# Fitting a minibinder to a GNAT family acetyltransferase

The site on this GNAT family acetyltransferase from Elizabethkingia poses a mixed chemical problem. Its strands, helices and loops present oily side chains alongside polar groups, and a binder that covers them must make up for the interactions with water that both partners lose.

Target sequence: MSIEYHNILPNESRAYRMIRLESLKEFPEAFSANYEESVKIEKLRLEEDIETQMSERFVTGVFIDNELSGICAFVNLGNNTGNILQMYVRKGFLKIQFTIISVQVQGALGEVE

Starting binder, 77 residues: MSEEIKEALALAKLLILNLKKIRKLFPSKDNEVKFKPKGGPGAMDIGITIHKPPSKDGRRLDEVIEQLEKAVEEVEQ

In silico complex, binder last:
Amino acid sequence: MSIEYHNILPNESRAYRMIRLESLKEFPEAFSANYEESVKIEKLRLEEDIETQMSERFVTGVFIDNELSGICAFVNLGNNTGNILQMYVRKGFLKIQFTIISVQVQGALGEVE
Amino acid sequence: MSEEIKEALALAKLLILNLKKIRKLFPSKDNEVKFKPKGGPGAMDIGITIHKPPSKDGRRLDEVIEQLEKAVEEVEQ
Repeated sequence: MSIEYHNILPNESRAYRMIRLESLKEFPEAFSANYEESVKIEKLRLEEDIETQMSERFVTGVFIDNELSGICAFVNLGNNTGNILQMYVRKGFLKIQFTIISVQVQGALGEVE
Repeated sequence: MSEEIKEALALAKLLILNLKKIRKLFPSKDNEVKFKPKGGPGAMDIGITIHKPPSKDGRRLDEVIEQLEKAVEEVEQ
């Protein structure tokens, strides 16, 4: 089993589309976009950005045995602001739960409410 | 190590790679990150604001990356 992380390349844009649509179907409450509308769009915004190598909007991916299995996107909004969005790792390969890592990530990030 | 922990590590490593690429795009030592998580278990949108520092609630991007890398290392040991 190989696990590799890299920025999603133009020839991997179709794989991005498939996993993004999967995430919307699996976790409709986690994302503001919805599956039913998104599946009708010929090319998703970040799908096109990947193909054109947009530097300020991009997606990082985890590949398990060369299959795209997780994504994390960034979108520059201008004025020194941006969003990290669309974070998802496929169930069935790694069986994701946020609970353990969110505690450690929150401690590392210092987000205390 | 449970499969849940391995999956959480994958998400953390995806985030670290993303933040390192953001750091290259905004090459100031003073950029800050604020997390405003949205979403539920299993998937997440995170609103991150990169500001000119300093702000009371912000953390420096370099420090966030370092702390995430340390957290990953501790879990993997």

All structures and binding effects here are computed, not measured. Each trial makes one swap in the running best, which is initially the starting binder.

## Trial 1: Ile22 to Glu

Swapping Ile22 to Glu in the binder is predicted to weaken binding. Ile22, in the first helix, rests against the target's Phe74 and Ile84. Glutamate keeps both neighbours, which probably leaves a charge poorly hydrated between two hydrophobic side chains. Gains elsewhere, including a hydrogen bond from binder Lys21 to target Asn7, do not compensate, and Ile22 stays.

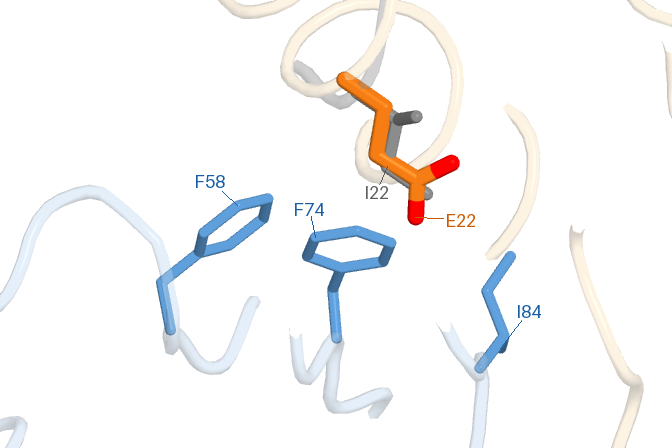
Ile22 to Glu, with the old side chain gray, the new one orange, and target Phe58, Phe74 and Ile84 blue. Only one of the repeated predictions is pictured each time, with dashes for its possible hydrogen bonds; the description keeps to bonds found in a majority of the models.

## Trial 2: Asp45 to Met

The Asp45 to Met variant binds the target better in the model. Aspartate at this loop position only grazes target Ile84 and Leu85, and methionine similarly grazes Asn83 and Ile84. Such light contacts do not explain the gain, though shedding a charge at the interface's edge may help. Met45 joins the running best.

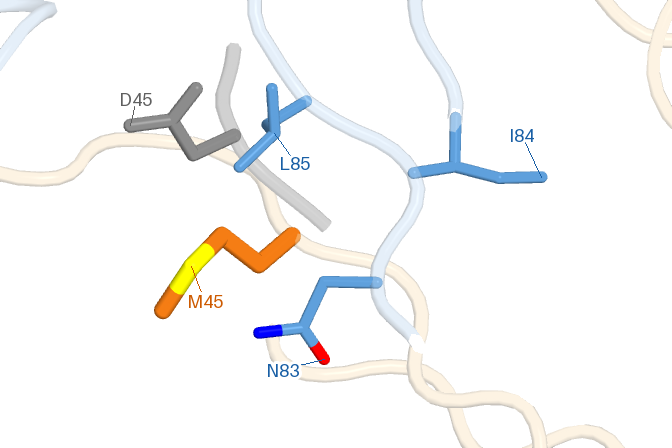
Asp45 to Met near target Asn83, Ile84 and Leu85, with the old binder laid onto the new pose.

## Trial 3: Glu4 to Thr

With Glu4 to Thr applied, predicted binding is about the same. Glu4, early in the first helix, brushes target Gln97 and Ile100, while the shorter threonine makes no lasting contact. Those touches seem to be worth little, and the running best keeps Glu4.

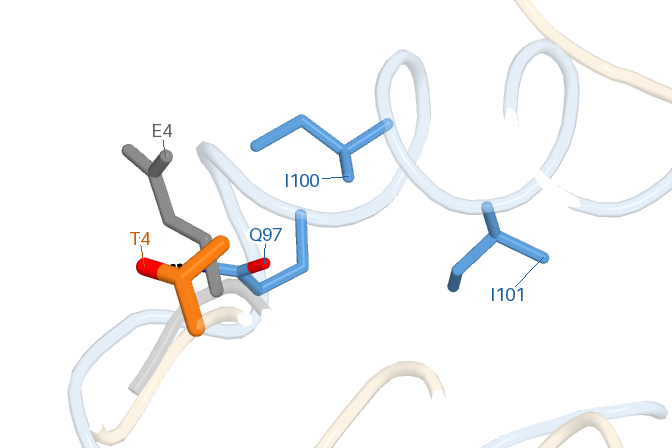
Glu4 to Thr near target Gln97, Ile100 and Ile101.

## Trial 4: Val64 to Lys

Val64 to Lys, in the binder's second helix, weakens computed binding. Neither residue holds a steady target contact in this comparison, and binder Ile48 even gains packing against target Ile84, so the contacts leave the loss unexplained. Lysine may disturb the binder's own packing. Val64 stays.

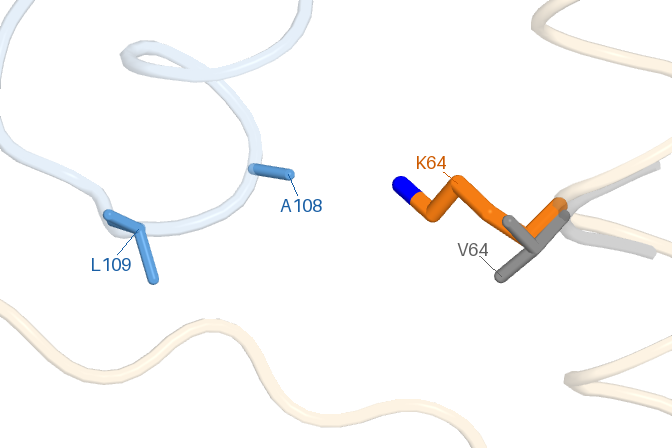
Val64 to Lys near target Ala108 and Leu109.

## Trial 5: Leu14 to His

The Leu14 to His variant is predicted to bind far worse. From the middle of the first helix, Leu14 nestles among target Tyr5, Thr60, Gly61, Val62, Gly70 and Ile71, with a backbone hydrogen bond to Thr60. With histidine, the binder cannot be placed reliably. Glycines have no side chain and probably leave a hollow that suits branched, nonpolar leucine better than a flat, polar ring. Leu14 stays.

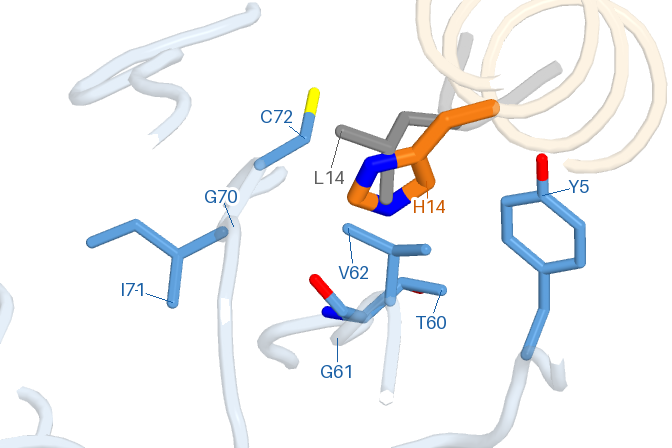
Leu14 to His among target Tyr5, Thr60, Gly61, Val62, Gly70 and Ile71.

## Trial 6: Glu4 to Asp

With Glu4 to Asp applied, binding is expected to hold roughly level. The shorter acid trades faint contacts with target Gln97 and Ile100 for equally faint ones with Ile96 and Gln104. Like threonine, it suggests that this position is peripheral. The swap is not carried forward.

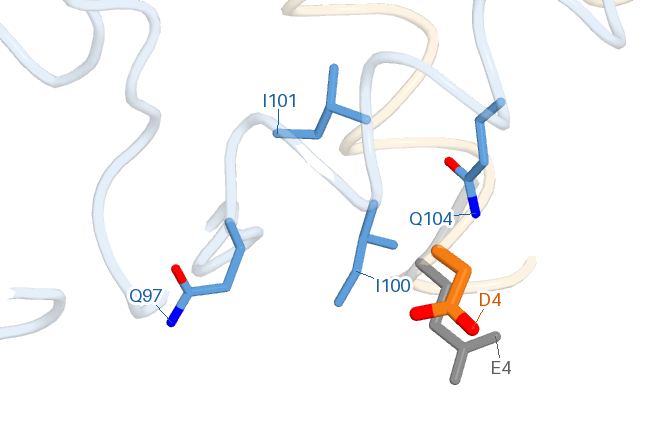
Glu4 to Asp near target Gln97, Ile100, Ile101 and Gln104.

## Trial 7: Arg59 to Ala

Arg59 to Ala, in a binder loop, leaves predicted binding much as it is. Arginine only skims target Leu109 and Gly110, and alanine has no stable partner. Some packing is rearranged elsewhere, but the long, charged side chain appears dispensable. The running best retains Arg59.

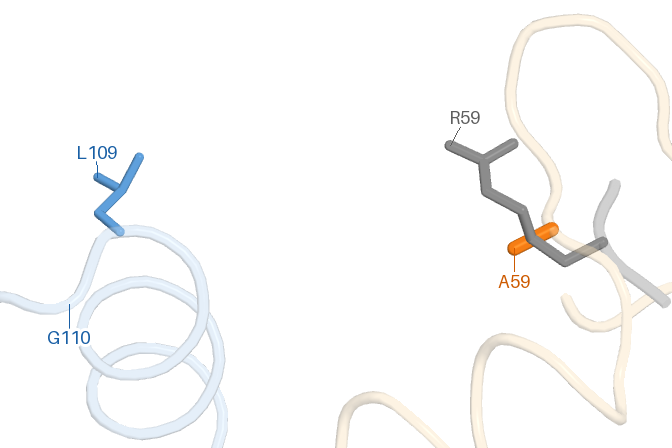
Arg59 to Ala beside target Leu109 and Gly110.

## Trial 8: Ala10 to Lys

For the Ala10 to Lys variant, the prediction is better binding. Ala10, in the first helix, touches target Val89, and lysine keeps that contact while reaching Ile64. Its long hydrocarbon stem can plausibly cover both while the charged tip stays in water.

Other changes may contribute: binder Met44 and Leu68 gain contact with target Phe98 and Val105, while binder Phe35 and Ala43 lose target Leu109 and Ala30. The running best now carries Lys10 and Met45.

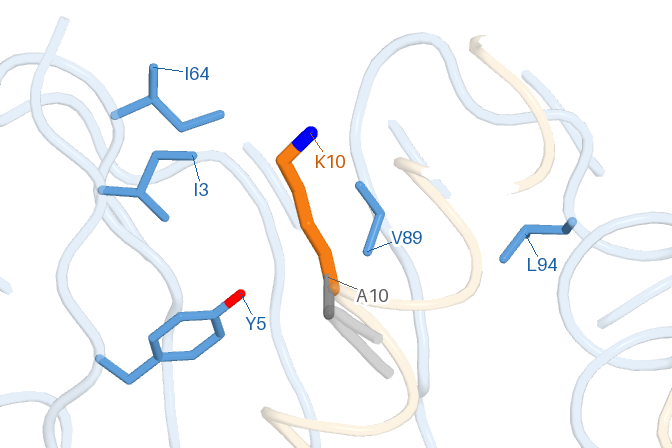
Ala10 to Lys near target Ile3, Tyr5, Ile64 and Val89.

## Trial 9: Asn18 to Phe

With Asn18 to Phe applied, modelled binding is sharply reduced. Asn18, a helical turn beyond Leu14, lies against target Thr60 and Cys72 and hydrogen-bonds to the Cys72 backbone. The variant has no trustworthy bound structure. Phenylalanine's ring cannot supply that bond and is probably too bulky, though this trial cannot separate the two effects. Asn18 stays.

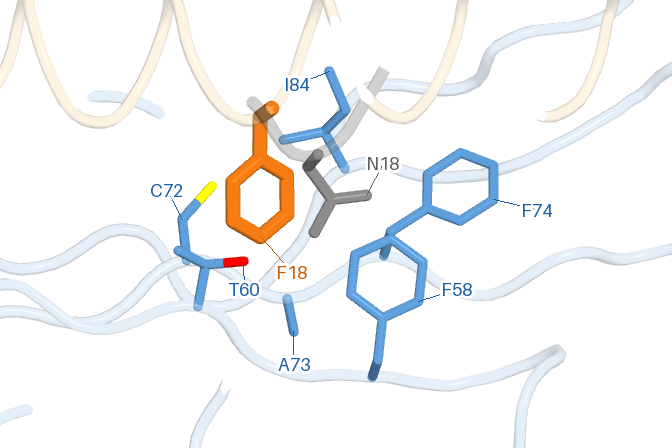
Asn18 to Phe among target Phe58, Thr60, Cys72 and Phe74.

## Trial 10: Glu7 to Arg

Glu7 to Arg, in the binder's first helix, weakens predicted binding. Glutamate lies against target Gly92 and Gln97, whereas arginine moves to Val89 and Lys91. Bringing a positive charge near that lysine may be unfavorable. Binder Ala8 and Met44 also lose their contacts with target Gln97 and Phe98. Glu7 is retained.

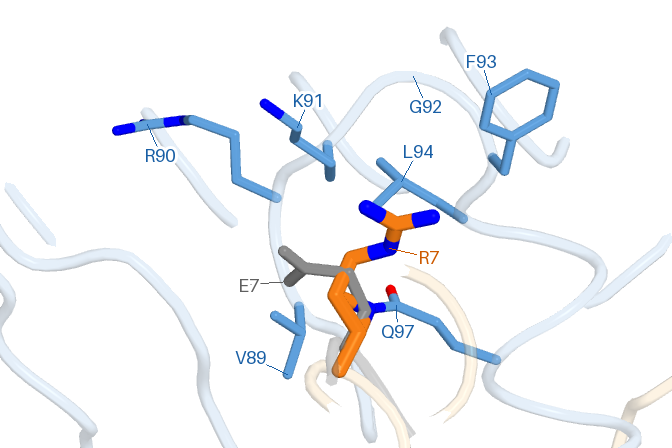
Glu7 to Arg near target Val89, Lys91, Gly92 and Gln97.

## Trial 11: Leu14 to Ser

The Leu14 to Ser variant is computed to bind far worse. Leucine's seat between target Tyr5, Val62 and Ile71 gives way to an uncertain placement of the whole binder. Serine is small, so crowding is an unlikely cause. As with histidine, the loss of a well-fitted nonpolar group is the simpler reading. Leu14 stays.

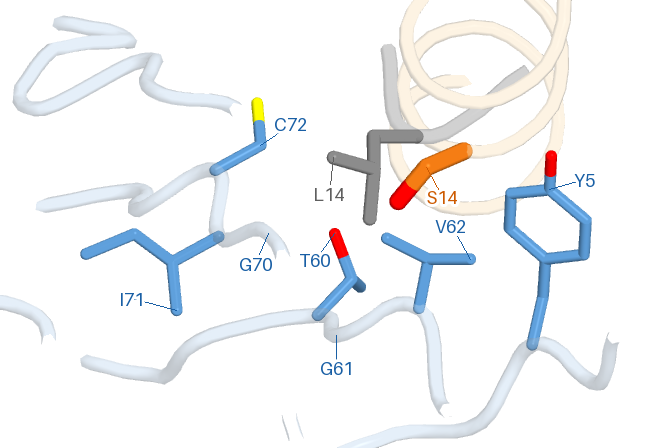
Leu14 to Ser, laid onto the earlier pose, among target Tyr5, Thr60, Val62 and Ile71.

## Trial 12: Leu11 to Met

With Leu11 to Met applied, predicted binding is essentially maintained. Both side chains reach from the first helix to target Met87, Tyr88 and Val89, with methionine touching Ile101 in place of Gln97. A flexible hydrophobic residue of similar size seems to do the same job. The running best keeps Leu11.

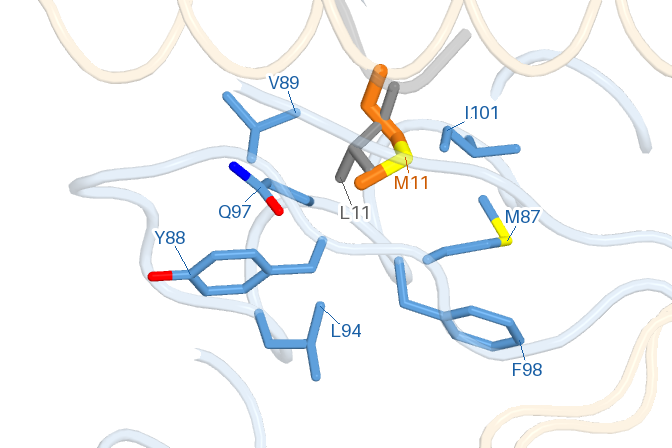
Leu11 to Met among target Met87, Tyr88, Val89, Gln97 and Ile101.

## Trial 13: Pro41 to Ser

Pro41 to Ser in the binder makes little difference to computed binding. Either loop residue makes only glancing contact with target Glu29. Neither proline's rigid ring nor serine's hydroxyl appears to offer an advantage, and Pro41 remains.

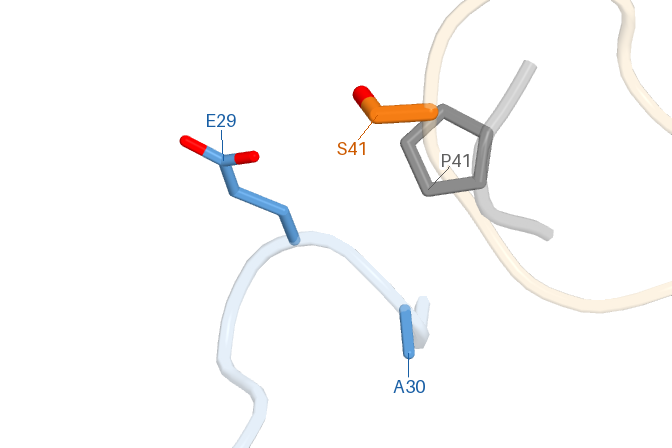
Pro41 to Ser beside target Glu29 and Ala30.

## Trial 14: Leu14 to Asp

For the Leu14 to Asp variant, the model predicts far poorer binding. Leucine covers the target strands around Gly61 and Gly70, but aspartate yields no dependable complex. The two have similar branching, so shape alone seems insufficient, and burying a carboxylate here would probably be costly. Leu14 is kept.

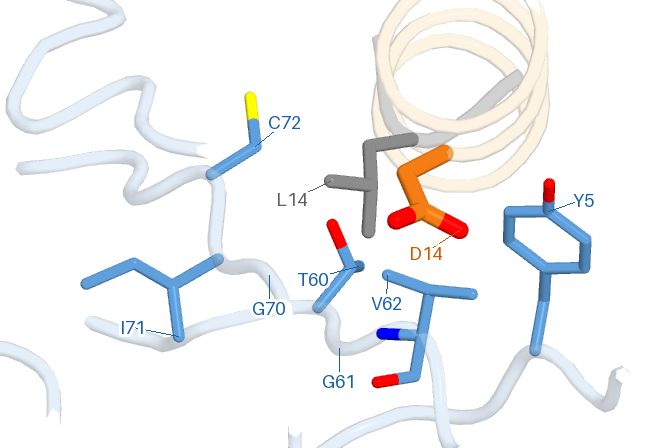
Leu14 to Asp, laid onto the earlier pose, among target Tyr5, Gly61, Val62 and Gly70.

## Trial 15: Ala12 to Gln

With Ala12 to Gln applied, binding is expected to fall. Alanine sits against target Ile101, while glutamine merely brushes Gln97. The binder shifts, and its Glu7, Arg59 and Gln67 lose contacts with target Gln97, Leu109 and Ala108, respectively. A small side chain probably lets the first helix lie close to the target's helix. Ala12 stays.

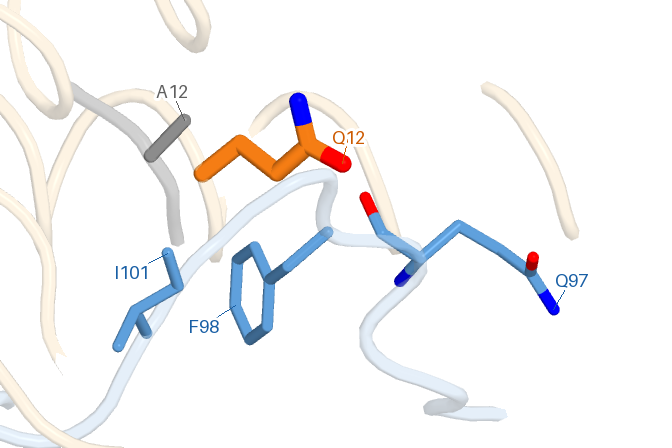
Ala12 to Gln near target Gln97, Phe98 and Ile101.

## Trial 16: Leu17 to Ala

Leu17 to Ala, in the binder's first helix, greatly weakens predicted binding. Leucine presses against target Tyr5, His6 and Thr60, while alanine scarcely reaches Tyr5 and Thr60. Target Thr60 also loses its backbone hydrogen bond with binder Leu14 and its packing with binder Asn18. Leucine's bulk thus seems to help seat its neighbours as well, and it stays.

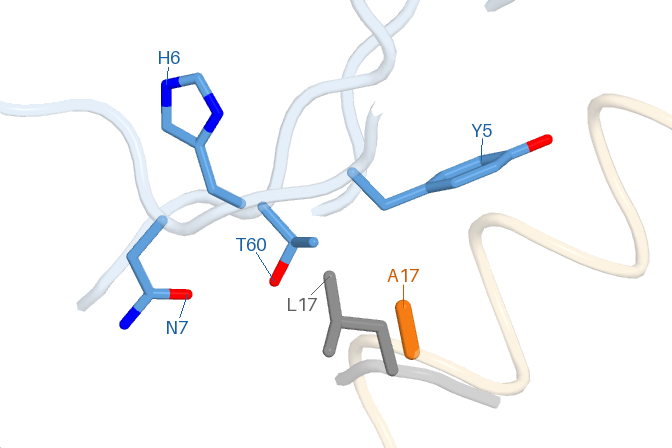
Leu17 to Ala beside target Tyr5, His6, Asn7 and Thr60.

## Trial 17: Leu11 to Asp

The Leu11 to Asp variant binds far worse in the model. Leucine contacts target Met87, Tyr88, Val89 and Gln97, but no convincing bound arrangement emerges with aspartate. Since methionine is tolerated, this largely nonpolar patch appears to need hydrophobic bulk more than leucine's exact shape. Leu11 is retained.

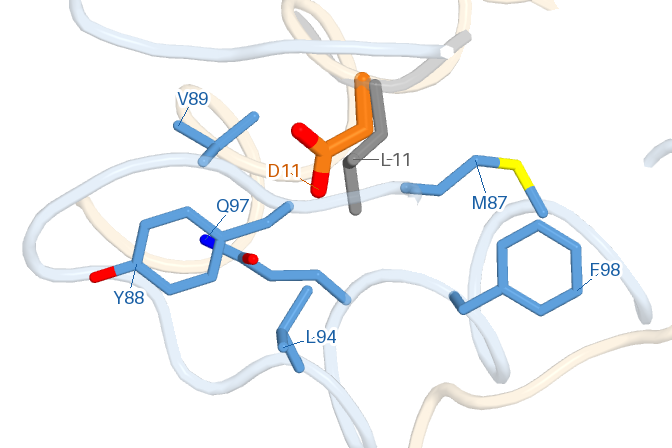
Leu11 to Asp, laid onto the earlier pose, among target Met87, Tyr88, Val89 and Gln97.

## Trial 18: Ile50 to Asn

With Ile50 to Asn applied, computed binding stays about level. In the binder's second strand, both residues lie against target Asn80 and form a backbone-to-backbone hydrogen bond with it. That bond uses no side-chain atoms, which may explain why a polar replacement is tolerated. The running best keeps Ile50.

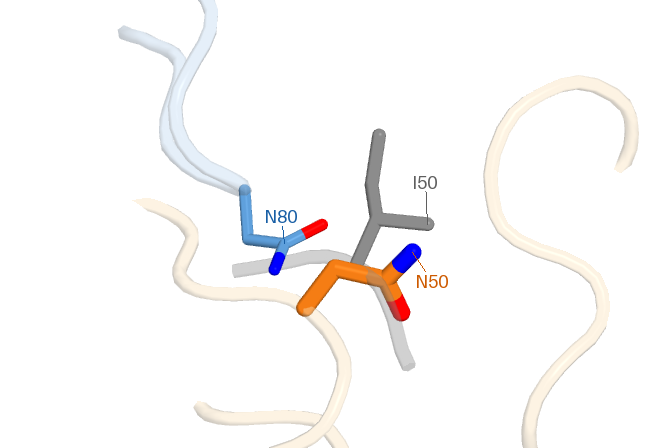
Ile50 to Asn beside target Asn80.

## Trial 19: Met44 to Leu

Met44 to Leu, in a binder loop, leaves predicted binding about where it is. Leucine preserves the contact with target Phe98 and adds one with Met87. Either hydrophobic residue seems adequate, and an added contact need not bring a gain. Met44 stays.

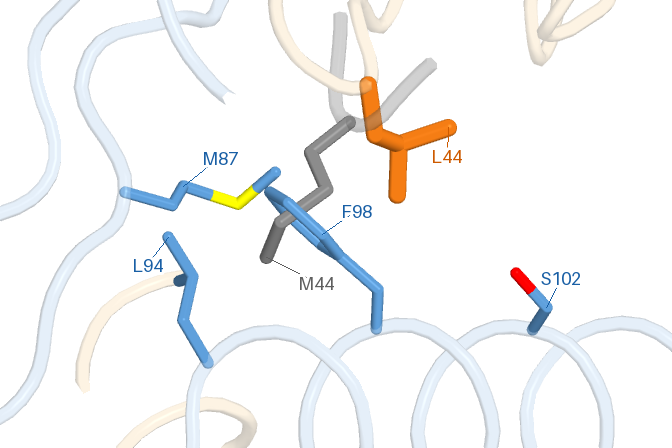
Met44 to Leu near target Met87, Leu94 and Phe98.

## The resulting design

The overall best combines Asp45 to Met with Ala10 to Lys. It is predicted to bind far better than the starting binder, and its interface is modelled with confidence.

Final sequence: MSEEIKEALKLAKLLILNLKKIRKLFPSKDNEVKFKPKGGPGAMMIGITIHKPPSKDGRRLDEVIEQLEKAVEEVEQ

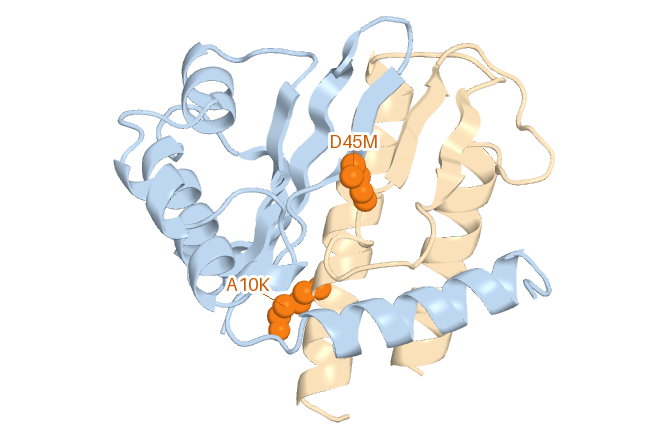
The whole final complex, with the target pale blue, the binder pale orange, and the changed side chains, Lys10 and Met45, as orange spheres.

## What this target wants from a binder

The predictions favor a helix with a mostly hydrophobic face laid across the target's strands. On the binder, that means leucine at 14 over target Gly61 and Gly70, leucine at 17 against target Tyr5 and Thr60, leucine or methionine at 11, and a nonpolar residue such as isoleucine at 22. Within this face, binder Asn18 supplies a compact hydrogen-bonding partner for the backbone of target Cys72.

Around that core, the models prefer lysine to alanine at binder position 10 and, for less clear reasons, methionine to aspartate at 45. Binder residues 46, 48 and 50 pair through their backbones with target Ile84, Gly82 and Asn80. Binder positions 4, 41, 44, 50 and 59 tolerate the swaps tried.

The predictions argue against arginine at binder position 7, glutamine at 12, glutamate at 22 and lysine at 64. They argue most strongly against disturbing the central helical face with an acid at 11, a polar residue at 14, a trimmed side chain at 17 or a bulky aromatic ring at 18.